A helical minibinder against a ribonuclease P protein

The starting design is a 64-residue minibinder that lays its first and third helices against the protein component of ribonuclease P from Flavobacteriales. All structures here are computed, and so is every judgment of whether binding rises, falls or holds; nothing is measured.

Target: MDDDGHREPHSRQGLNVSTPPSDSPDLKQGRDRSLKRRVVIDRVFAEGMSAKGFPLIARYALVAPDGPAPSRVAFTVSKKRLRKAVDRNRTKRLMRESWRLHRSTFESTLPPAHQWAVVLIFVGKALPTADEMERGMVKLLGRMCAPASDNA

Starting design: GMSLYEKYMKIYEELVEFFDKNPPESVTEEDIEEVKEKIIEKGYLSEEEEAIRFFEELFYLLAQ

Structure prediction before any mutation:
């Protein structure tokens, strides 16, 4: 379903103005997937759960929905772990890319009328490779799908 | 004062630094209590149940 530069596909039945639900992807603006609200982040830390997939740790909780996305995520890399800003930015980019590629199974665990609020924390000692980040993310997300009983 | 998030991130940073210097296999229960008391003294960790639960969960997670 490409958005392509040509006329958008349209149903042949001259749709009058009353109904929009074309098969187009739906909602307009990209759903905001960033976790930014301090009150929500504070609740995640106070009431949430933790999981680890080196070089990542997650703190996460179910919260009331804020927008349509199944999850909102904050990505953190401390100056104490990586001193150079370029390294922190590259690491955050790797975190975002791997999260995007692998989040879907975790997001499918979402109960109705909820949203996952997630804080991802990099805890490695050096700039990760893409392979190291992917392995950590896959392990982390698997543990988030089966918390507690799997961590015993 | 500091938000709860800021306090928890300070706890995280203290524990990561602690384990950078103290391999998990060398850490005793007395060390755990000392680290906890130090973080409480700095004002990052309250003695409320949720905060202590977070500290303990993070401590053992980082020790693995």
């Amino acid at each position: 379903m490409d958005d392509d530069g040509h006329r958008e596909p349209h149903s042949r039945q001259g749709l009058n103005v009353s109904t929009p639900p074309s098969d187009s992807p739906d909602l307009k603006q990209g759903r905001d997937r960033s976790l930014k609200r301090r009150v929500v982040i504070d609740r995640v830390f106070a009431e949430g759960m933790s999981a680890k997939g080196f070089p990542l740790i997650a703190r996460y909780a179910l919260v009331a929905p804020d927008g349509p996305a199944p999850s909102r995520v904050a990505f953190t890399v401390s100056k104490k772990r990586l001193r150079k800003a370029v390294d922190r930015n590259r690491t955050k980019r790797l975190m975002r890319e791997s999260w995007r590629l692998h989040r879907s199974t975790f997001e499918s665990t979402l109960p109705p009328a909820h949203q996952w609020a997630v804080v991802l924390i990099f805890v490695g000692k050096a700039l990760p490779t893409a392979d190291e980040m992917e392995r950590g993310m896959v392990k982390l997300l698997g543990r988030m799908c089966a918390p507690a009983s799997d961590n015993a | 004062g500091m938000s709860l998030y800021e306090k928890y991130m300070k706890i995280y940073e203290e524990l990561v630094e602690f384990f950078d210097k103290n391999p998990p296999e060398s850490v005793t229960e007395e060390d755990i209590e000392e680290v906890k008391e130090k973080i409480i003294e700095k004002g990052y960790l309250s003695e409320e149940e949720e905060a202590i639960r977070f500290f303990e969960e993070l401590f053992y997670l980082l020790a693995q």

The binder's Tyr5, Tyr8, Met9 and Phe54 gather around the target's Phe45, while Tyr12 and Leu61 rest on nearby hydrophobic residues. Its Glu17, Asp20 and Glu57 form salt bridges with the target's Lys80, Arg81 and Arg59, respectively. Each variant below is made from the running best, and every replacement is in the binder.

We begin with Ser3 to Pro and Phe54 to Leu. Ser3 lies in a loop against the target's Arg38, and Phe54, in the third helix, covers its Phe45 and Arg59. Think of the pair as a predicted downgrade to binding. Pro3 only grazes target Asp42, and Leu54 hardly reaches the ring's former partners. Lost aromatic packing is a plausible cause, though the proline may contribute.

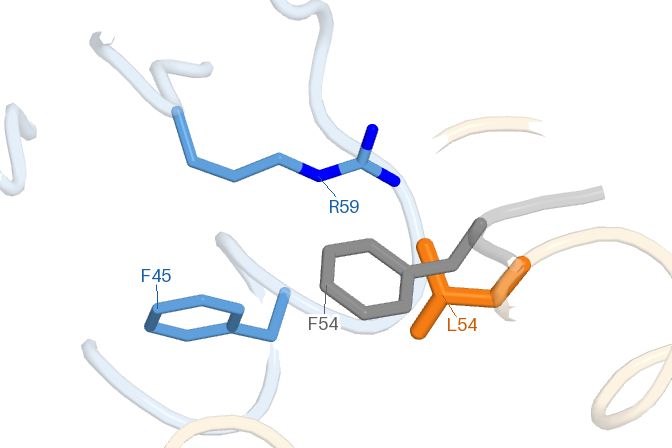
Phe54 to Leu near target Phe45 and Arg59, with the old side chain gray, the new one orange and target residues blue. Here and below, any dashes link polar atoms that lie close in one sampled model; the text follows the consensus of the predictions, so the two can differ.

Leu58 to Ile alters a third-helix residue that just brushes the target's Ile57. Were the binder to take it on, the expected result would be essentially no change in binding, so Leu stays. Ile58 brushes target Ser50 instead, and this marginal position seems to accept either isomer.

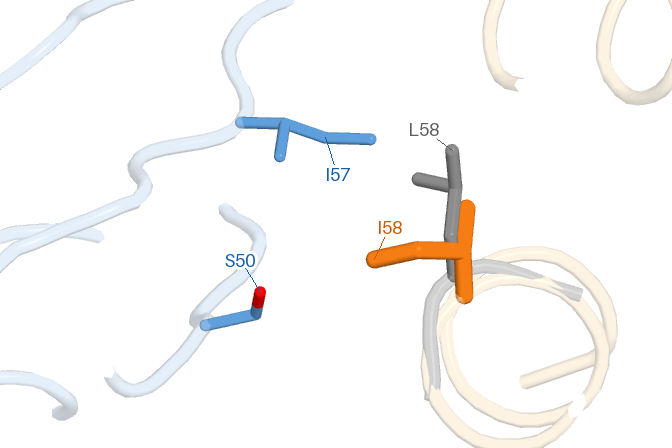
Leu58 to Ile, with target Ser50 and Ile57.

Next come Tyr8 to His and Phe54 to Tyr. Both original rings touch the target's Phe45, with Tyr8 also on Ala46 and Phe54 on Arg59. The model says this variant weakens the interface. Tyr54 keeps its partners, but His8 loses Ala46, as does the binder's Arg53, which had hydrogen-bonded to that backbone. Either ring may be too polar for this patch.

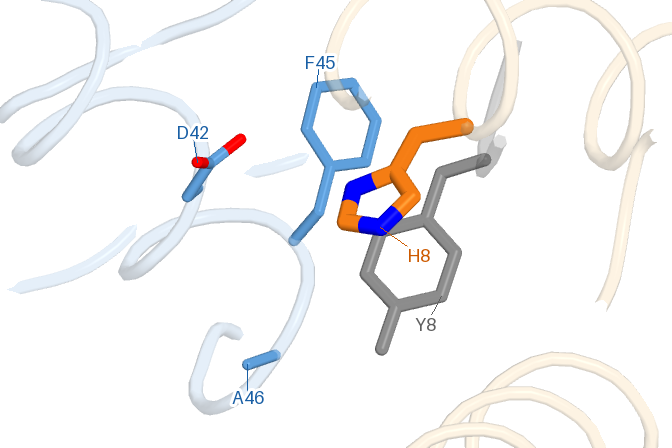
Tyr8 to His, with target Asp42, Phe45 and Ala46.

Glu13 to Tyr replaces a first-helix acid lying against the target's Lys80. Per the model, it probably does not alter affinity, and it is not kept. Tyr13 still meets Lys80 and adds a hydrogen bond to target Ser78, a gain perhaps offset by giving up negative charge beside a lysine.

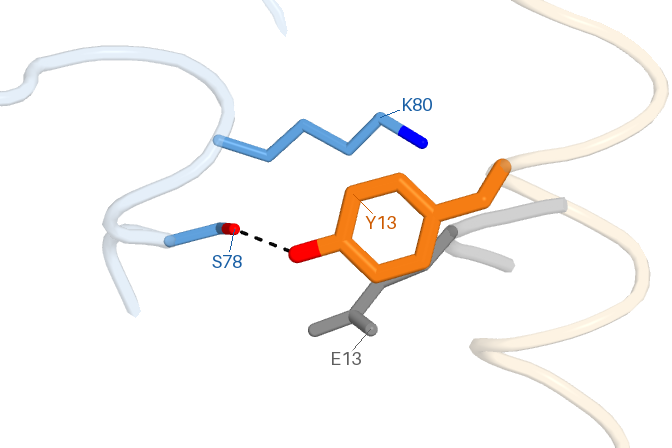
Glu13 to Tyr, with target Ser78 and Lys80.

Glu13 to Asp shortens that same neighbor of Lys80, and comes with Glu48 to Asp in a loop with no steady target contact. The modelled complex is likely tighter, and this becomes the running best. Asp13 hydrogen-bonds to target Ser78 and stays against Lys80, while the binder's Met9 gains target Thr76. Having both the bond and the charge may help, but I cannot separate that from Asp48.

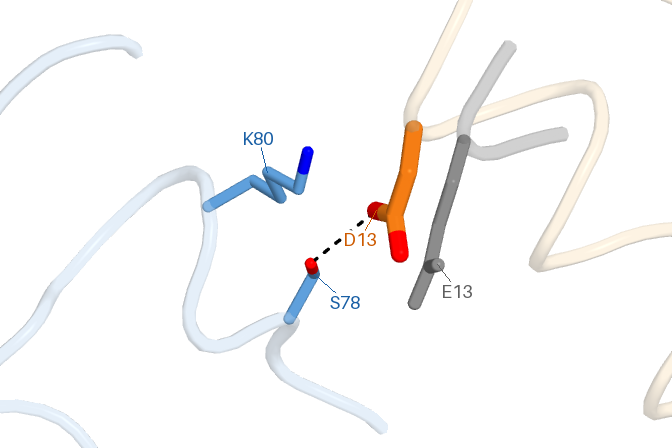
Glu13 to Asp, with target Ser78 and Lys80.

Gly1 to Pro and Phe18 to Tyr change the amino terminus and a first-helix position, neither steadily touching the target. Predicted binding is preserved, and the running best stands. The new residues also stay clear, which probably explains the indifference.

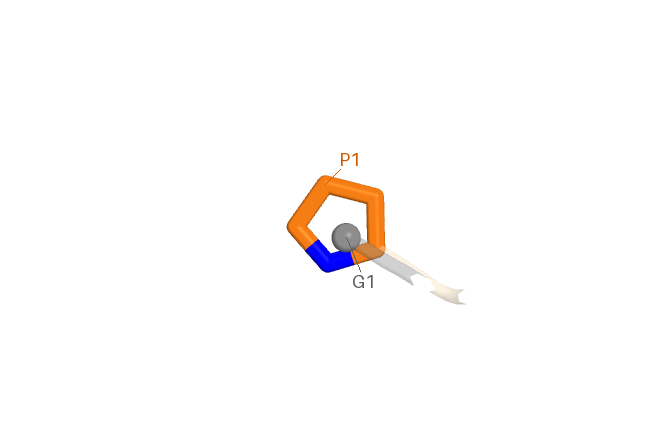
Gly1 to Pro, with no target residue close enough to draw.

Now take Tyr12 to Asn with Glu57 to Trp. Tyr12 sits on the target's Ser78 and Val123 and hydrogen-bonds to its Phe122 backbone, while Glu57 pairs with its Arg59. Think of this as a large predicted downgrade. The model cannot place the binder with confidence, so there are no new contacts to read. Losing a ring and a salt bridge together may simply be too much.

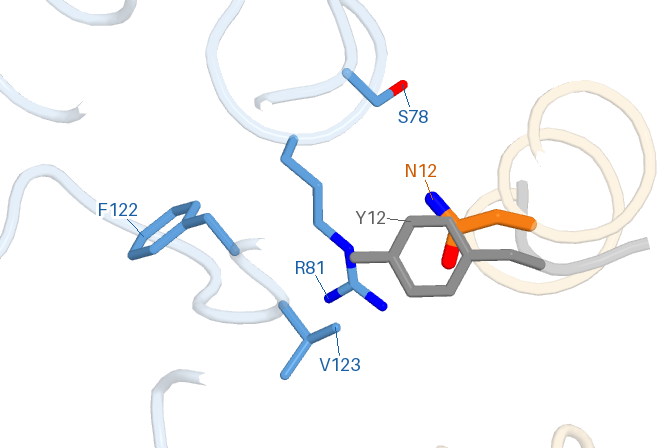
Tyr12 to Asn, with target Ser78, Arg81, Phe122 and Val123.

Tyr8 to Val and Glu57 to Asp shorten both neighbors of the target's Arg59; in the running best, Tyr8 also spans target Phe45 and Ile121. With these, the expected result would be a large loss of binding. Asp57 keeps the salt bridge, but Val8 reaches only Phe45. That points toward the missing ring, without clearing the shorter acid.

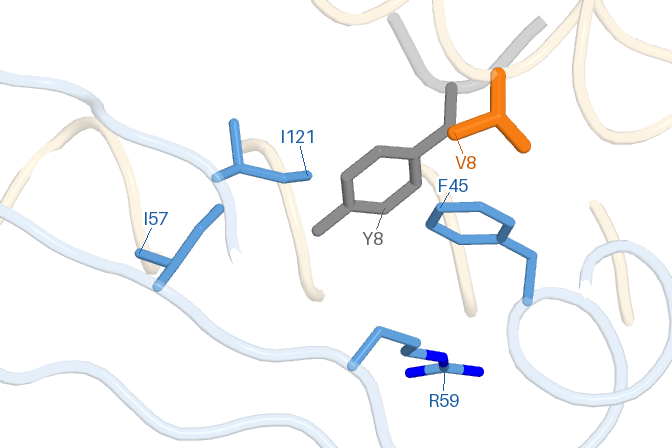
Tyr8 to Val, with target Phe45, Ile57, Arg59 and Ile121.

Val16 to Ala trims a first-helix residue resting on the target's Arg81. The model says it strengthens the interface, and it is carried forward. Ala16 still touches Arg81, which the binder's Tyr12 now reaches while giving up Ser78 and its bond to Phe122. Binder Asp20 gains a salt bridge to target Lys125. The smaller side chain, which also favors a helix, may let this end settle better.

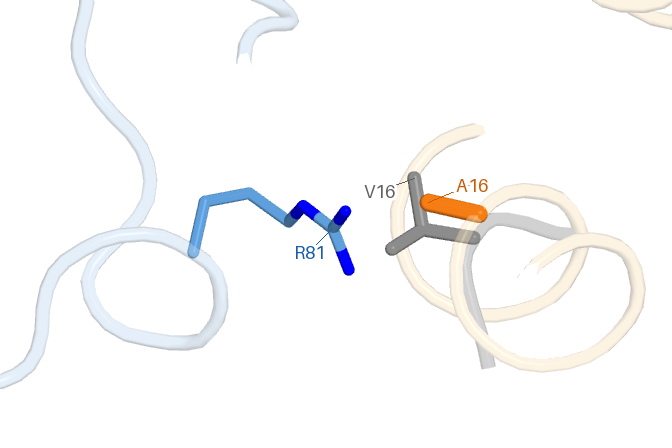
Val16 to Ala, with target Arg81.

Asp13 to Ser and Glu14 to Asp affect neighbors facing the target's Lys80, the first also bonded to Ser78 and the second barely in reach. Per the model, the pair probably lowers affinity. Ser13 loses the hydrogen bond and only skims Lys80, and Asp14 has no steady partner. Removing an acid from this basic loop is a reasonable suspect.

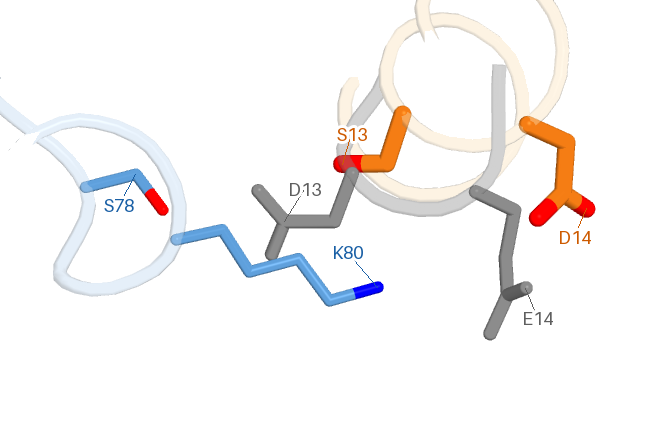
Asp13 to Ser and Glu14 to Asp, with target Ser78 and Lys80.

Leu61 to Gln changes a third-helix residue that lies on the target's Ile57 and makes a backbone hydrogen bond to its Lys52. The modelled complex is likely far looser. Gln61 touches both but lacks the bond, and the distant salt bridge from binder Asp20 to target Arg81 goes too. A polar amide probably suits this hydrophobic strand surface poorly.

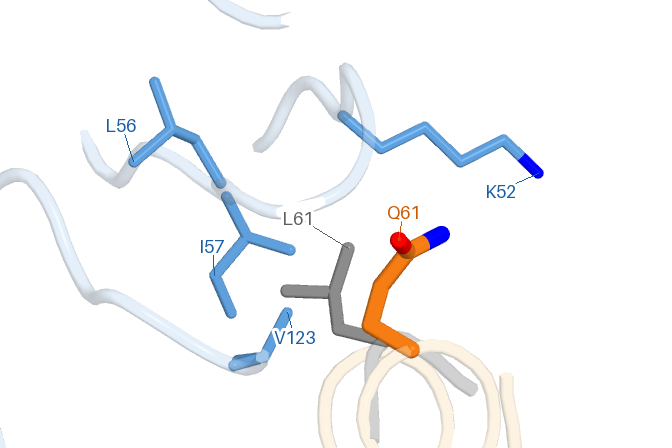
Leu61 to Gln, with the old binder laid onto the new pose and target Lys52, Leu56, Ile57 and Val123 drawn.

Tyr8 to His returns with Asp13 to His. The tyrosine spans the target's Phe45, Arg59 and Ile121, and the aspartate engages its Ser78 and Lys80. Predicted binding is greatly diminished. His8 retains only Phe45, and His13 touches Ser78 without the hydrogen bond. Both sites look less well filled, so the blame may be shared.

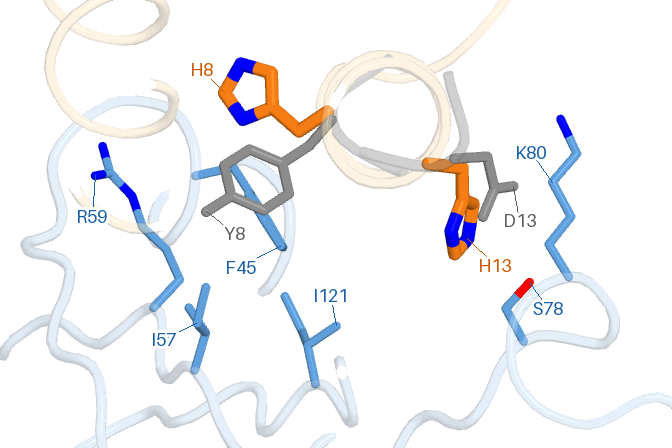
Tyr8 to His and Asp13 to His, with target Phe45, Ile57, Arg59, Ser78, Lys80 and Ile121.

Tyr8 to Leu and Ala16 to Leu change that same ring and the methyl against the target's Arg81. Think of them as a large downgrade in computed binding. Leu8 also keeps only Phe45, suggesting that hydrophobicity cannot stand in for reach. Leu16 adds target Val123 but may crowd binder Tyr12, which leaves Arg81.

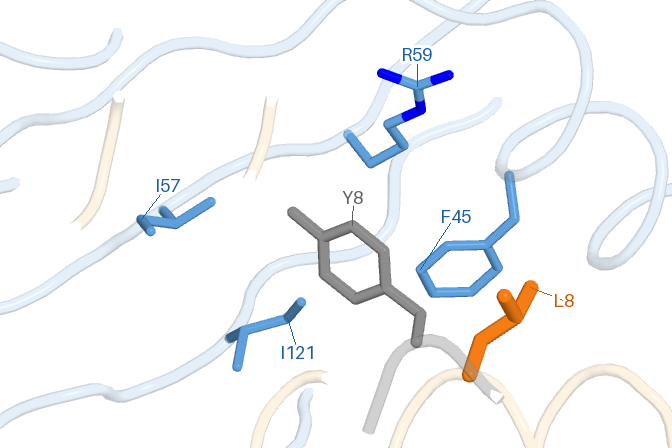
Tyr8 to Leu, with target Phe45, Ile57, Arg59 and Ile121.

Met9 to Leu is paired with Asp13 to Gln. Met9 lies on the target's Thr76 and Ile121, a helical turn from the aspartate at Ser78 and Lys80. Were the binder to take on both, the model would expect a large loss of binding. Leu9 keeps its partners, whereas Gln13 touches Lys80 without the charge or the Ser78 bond. I suspect the glutamine, though leucine's branched shape could also matter.

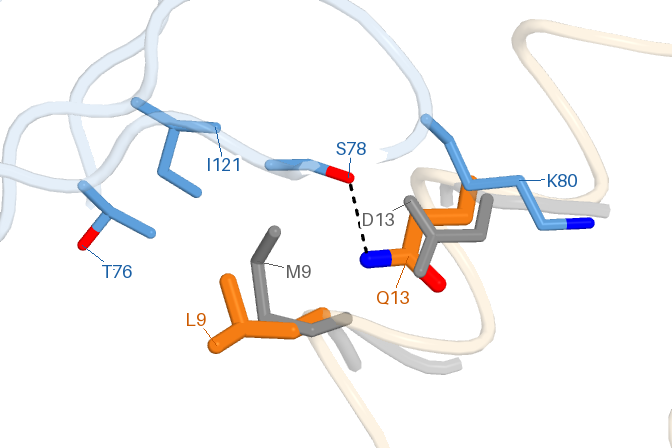
Asp13 to Gln and Met9 to Leu, with target Thr76, Ser78, Lys80 and Ile121.

Glu17 to Trp and Phe54 to Val alter an acid that by now has no steady partner and a ring on the target's Phe45. The model says they greatly weaken the interface. Trp17 finds no partner either, and Val54 merely grazes target Phe45, Ala46 and Arg59. As with leucine earlier, an aliphatic side chain seems to underfill this site, although the tryptophan's share is unknown.

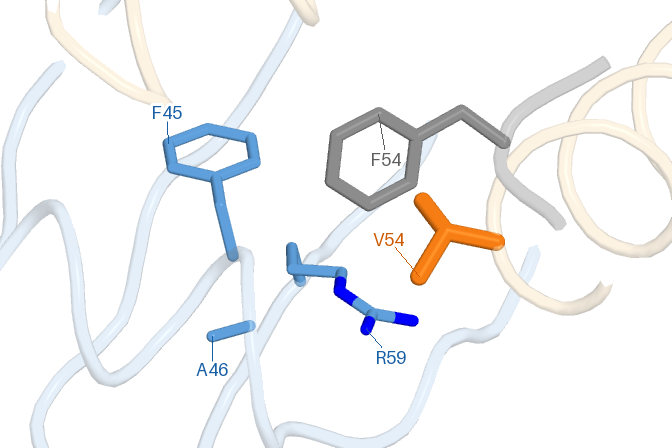
Phe54 to Val, with target Phe45, Ala46 and Arg59.

Glu37 to Lys and Ile40 to Leu fall in the second helix, where neither residue steadily touches the target. Per the model, they probably boost affinity, and both join the running best. The new residues stay off the interface, so contacts do not explain the gain. An effect on the binder's own fold is possible.

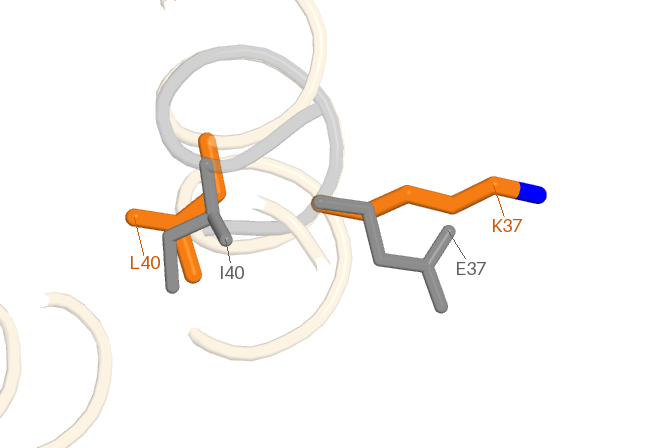
Glu37 to Lys and Ile40 to Leu, with no target residue close enough to draw.

Tyr12 to Ile replaces the ring on the target's Arg81 and Val123, alongside Glu49 to Pro at a third-helix position with no steady contact. The modelled complex is likely looser. Ile12 meets target Ile57 and Ile121 instead, binder Asp20 loses target Lys125, and Pro49 makes no steady contact. Either the altered packing or a proline in the helix could be responsible.

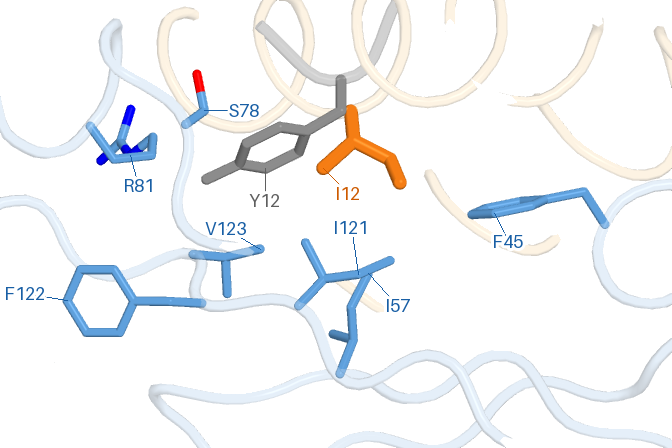
Tyr12 to Ile, with target Phe45, Ile57, Ser78, Arg81, Ile121, Phe122 and Val123.

Tyr12 to Ile is then tried alone, again removing the ring from Arg81 and Val123. Predicted binding is diminished, so this replacement is enough without the proline. The same shift of partners appears, the Lys125 bridge goes, and binder Tyr8 again leaves target Ile121. Tyrosine's length probably helps hold the first helix in position.

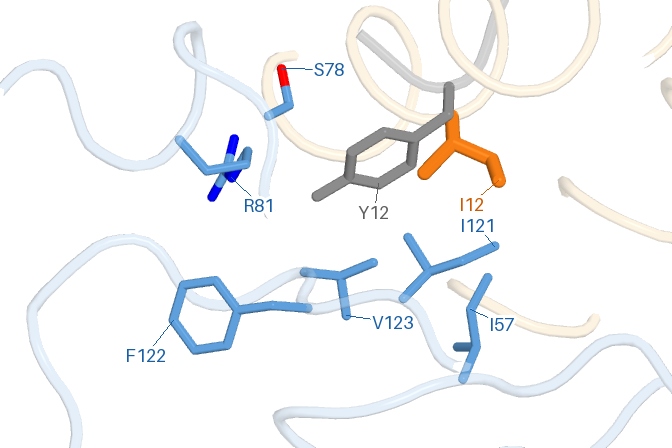
Tyr12 to Ile, with target Ile57, Ser78, Arg81, Ile121, Phe122 and Val123.

Leu15 to Ile and Leu45 to Ala change a first-helix residue and a loop residue, neither in steady contact with the target. Think of the pair as a large predicted downgrade. The new residues stay clear, yet binder Met9 loses target Thr76 and Ala16 loses Arg81. The leucines may support the binder's own packing, though the contacts cannot establish that.

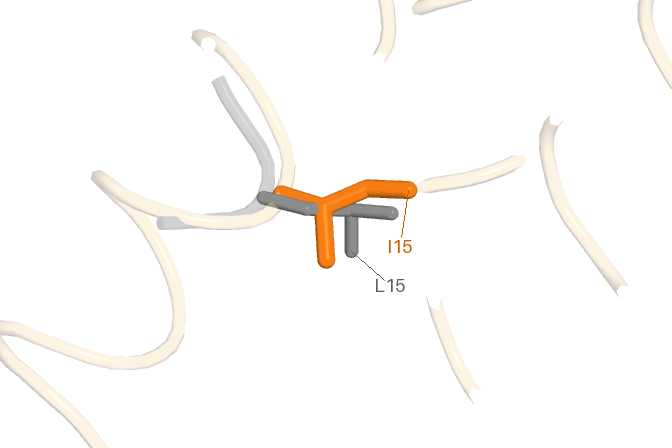
Leu15 to Ile, with no target residue close enough to draw.

The best design overall carries Glu13 to Asp, Val16 to Ala, Glu37 to Lys, Ile40 to Leu and Glu48 to Asp. It is predicted to bind far better than the start, with a confidently modelled interface.

Final design: GMSLYEKYMKIYDELAEFFDKNPPESVTEEDIEEVKKKILEKGYLSEDEEAIRFFEELFYLLAQ

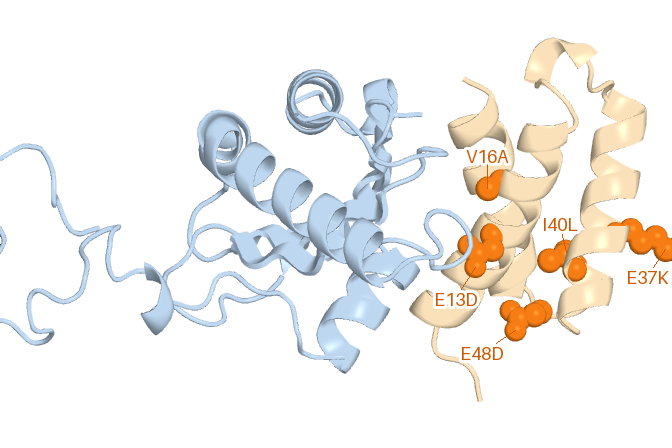
The whole final complex, with the target pale blue, the binder pale orange and side chains that differ from the start as orange spheres.

The predictions favor a binder that covers the target's hydrophobic patch with large side chains and meets its basic rim with acids. That means Tyr8 and Phe54 on target Phe45, Tyr12 across Arg81 and Val123, and Leu61 on Ile57, supported by Leu4, Tyr5 and Met9. At the rim, they favor Asp13 by target Ser78 and Lys80 and a small Ala16 against Arg81, with Asp20 bridging to Arg81 and Lys125 and Glu57 to Arg59.

They argue against shrinking the aromatic residues, making position 61 polar or putting Ser, His or Gln at 13. Among these interface positions, only 12, 16 and 61 show an effect from a lone replacement, so the other preferences are less certain. The predictions also favor keeping the binder's Leu15 and Leu45, and Lys37 with Leu40, even though none steadily touches the target.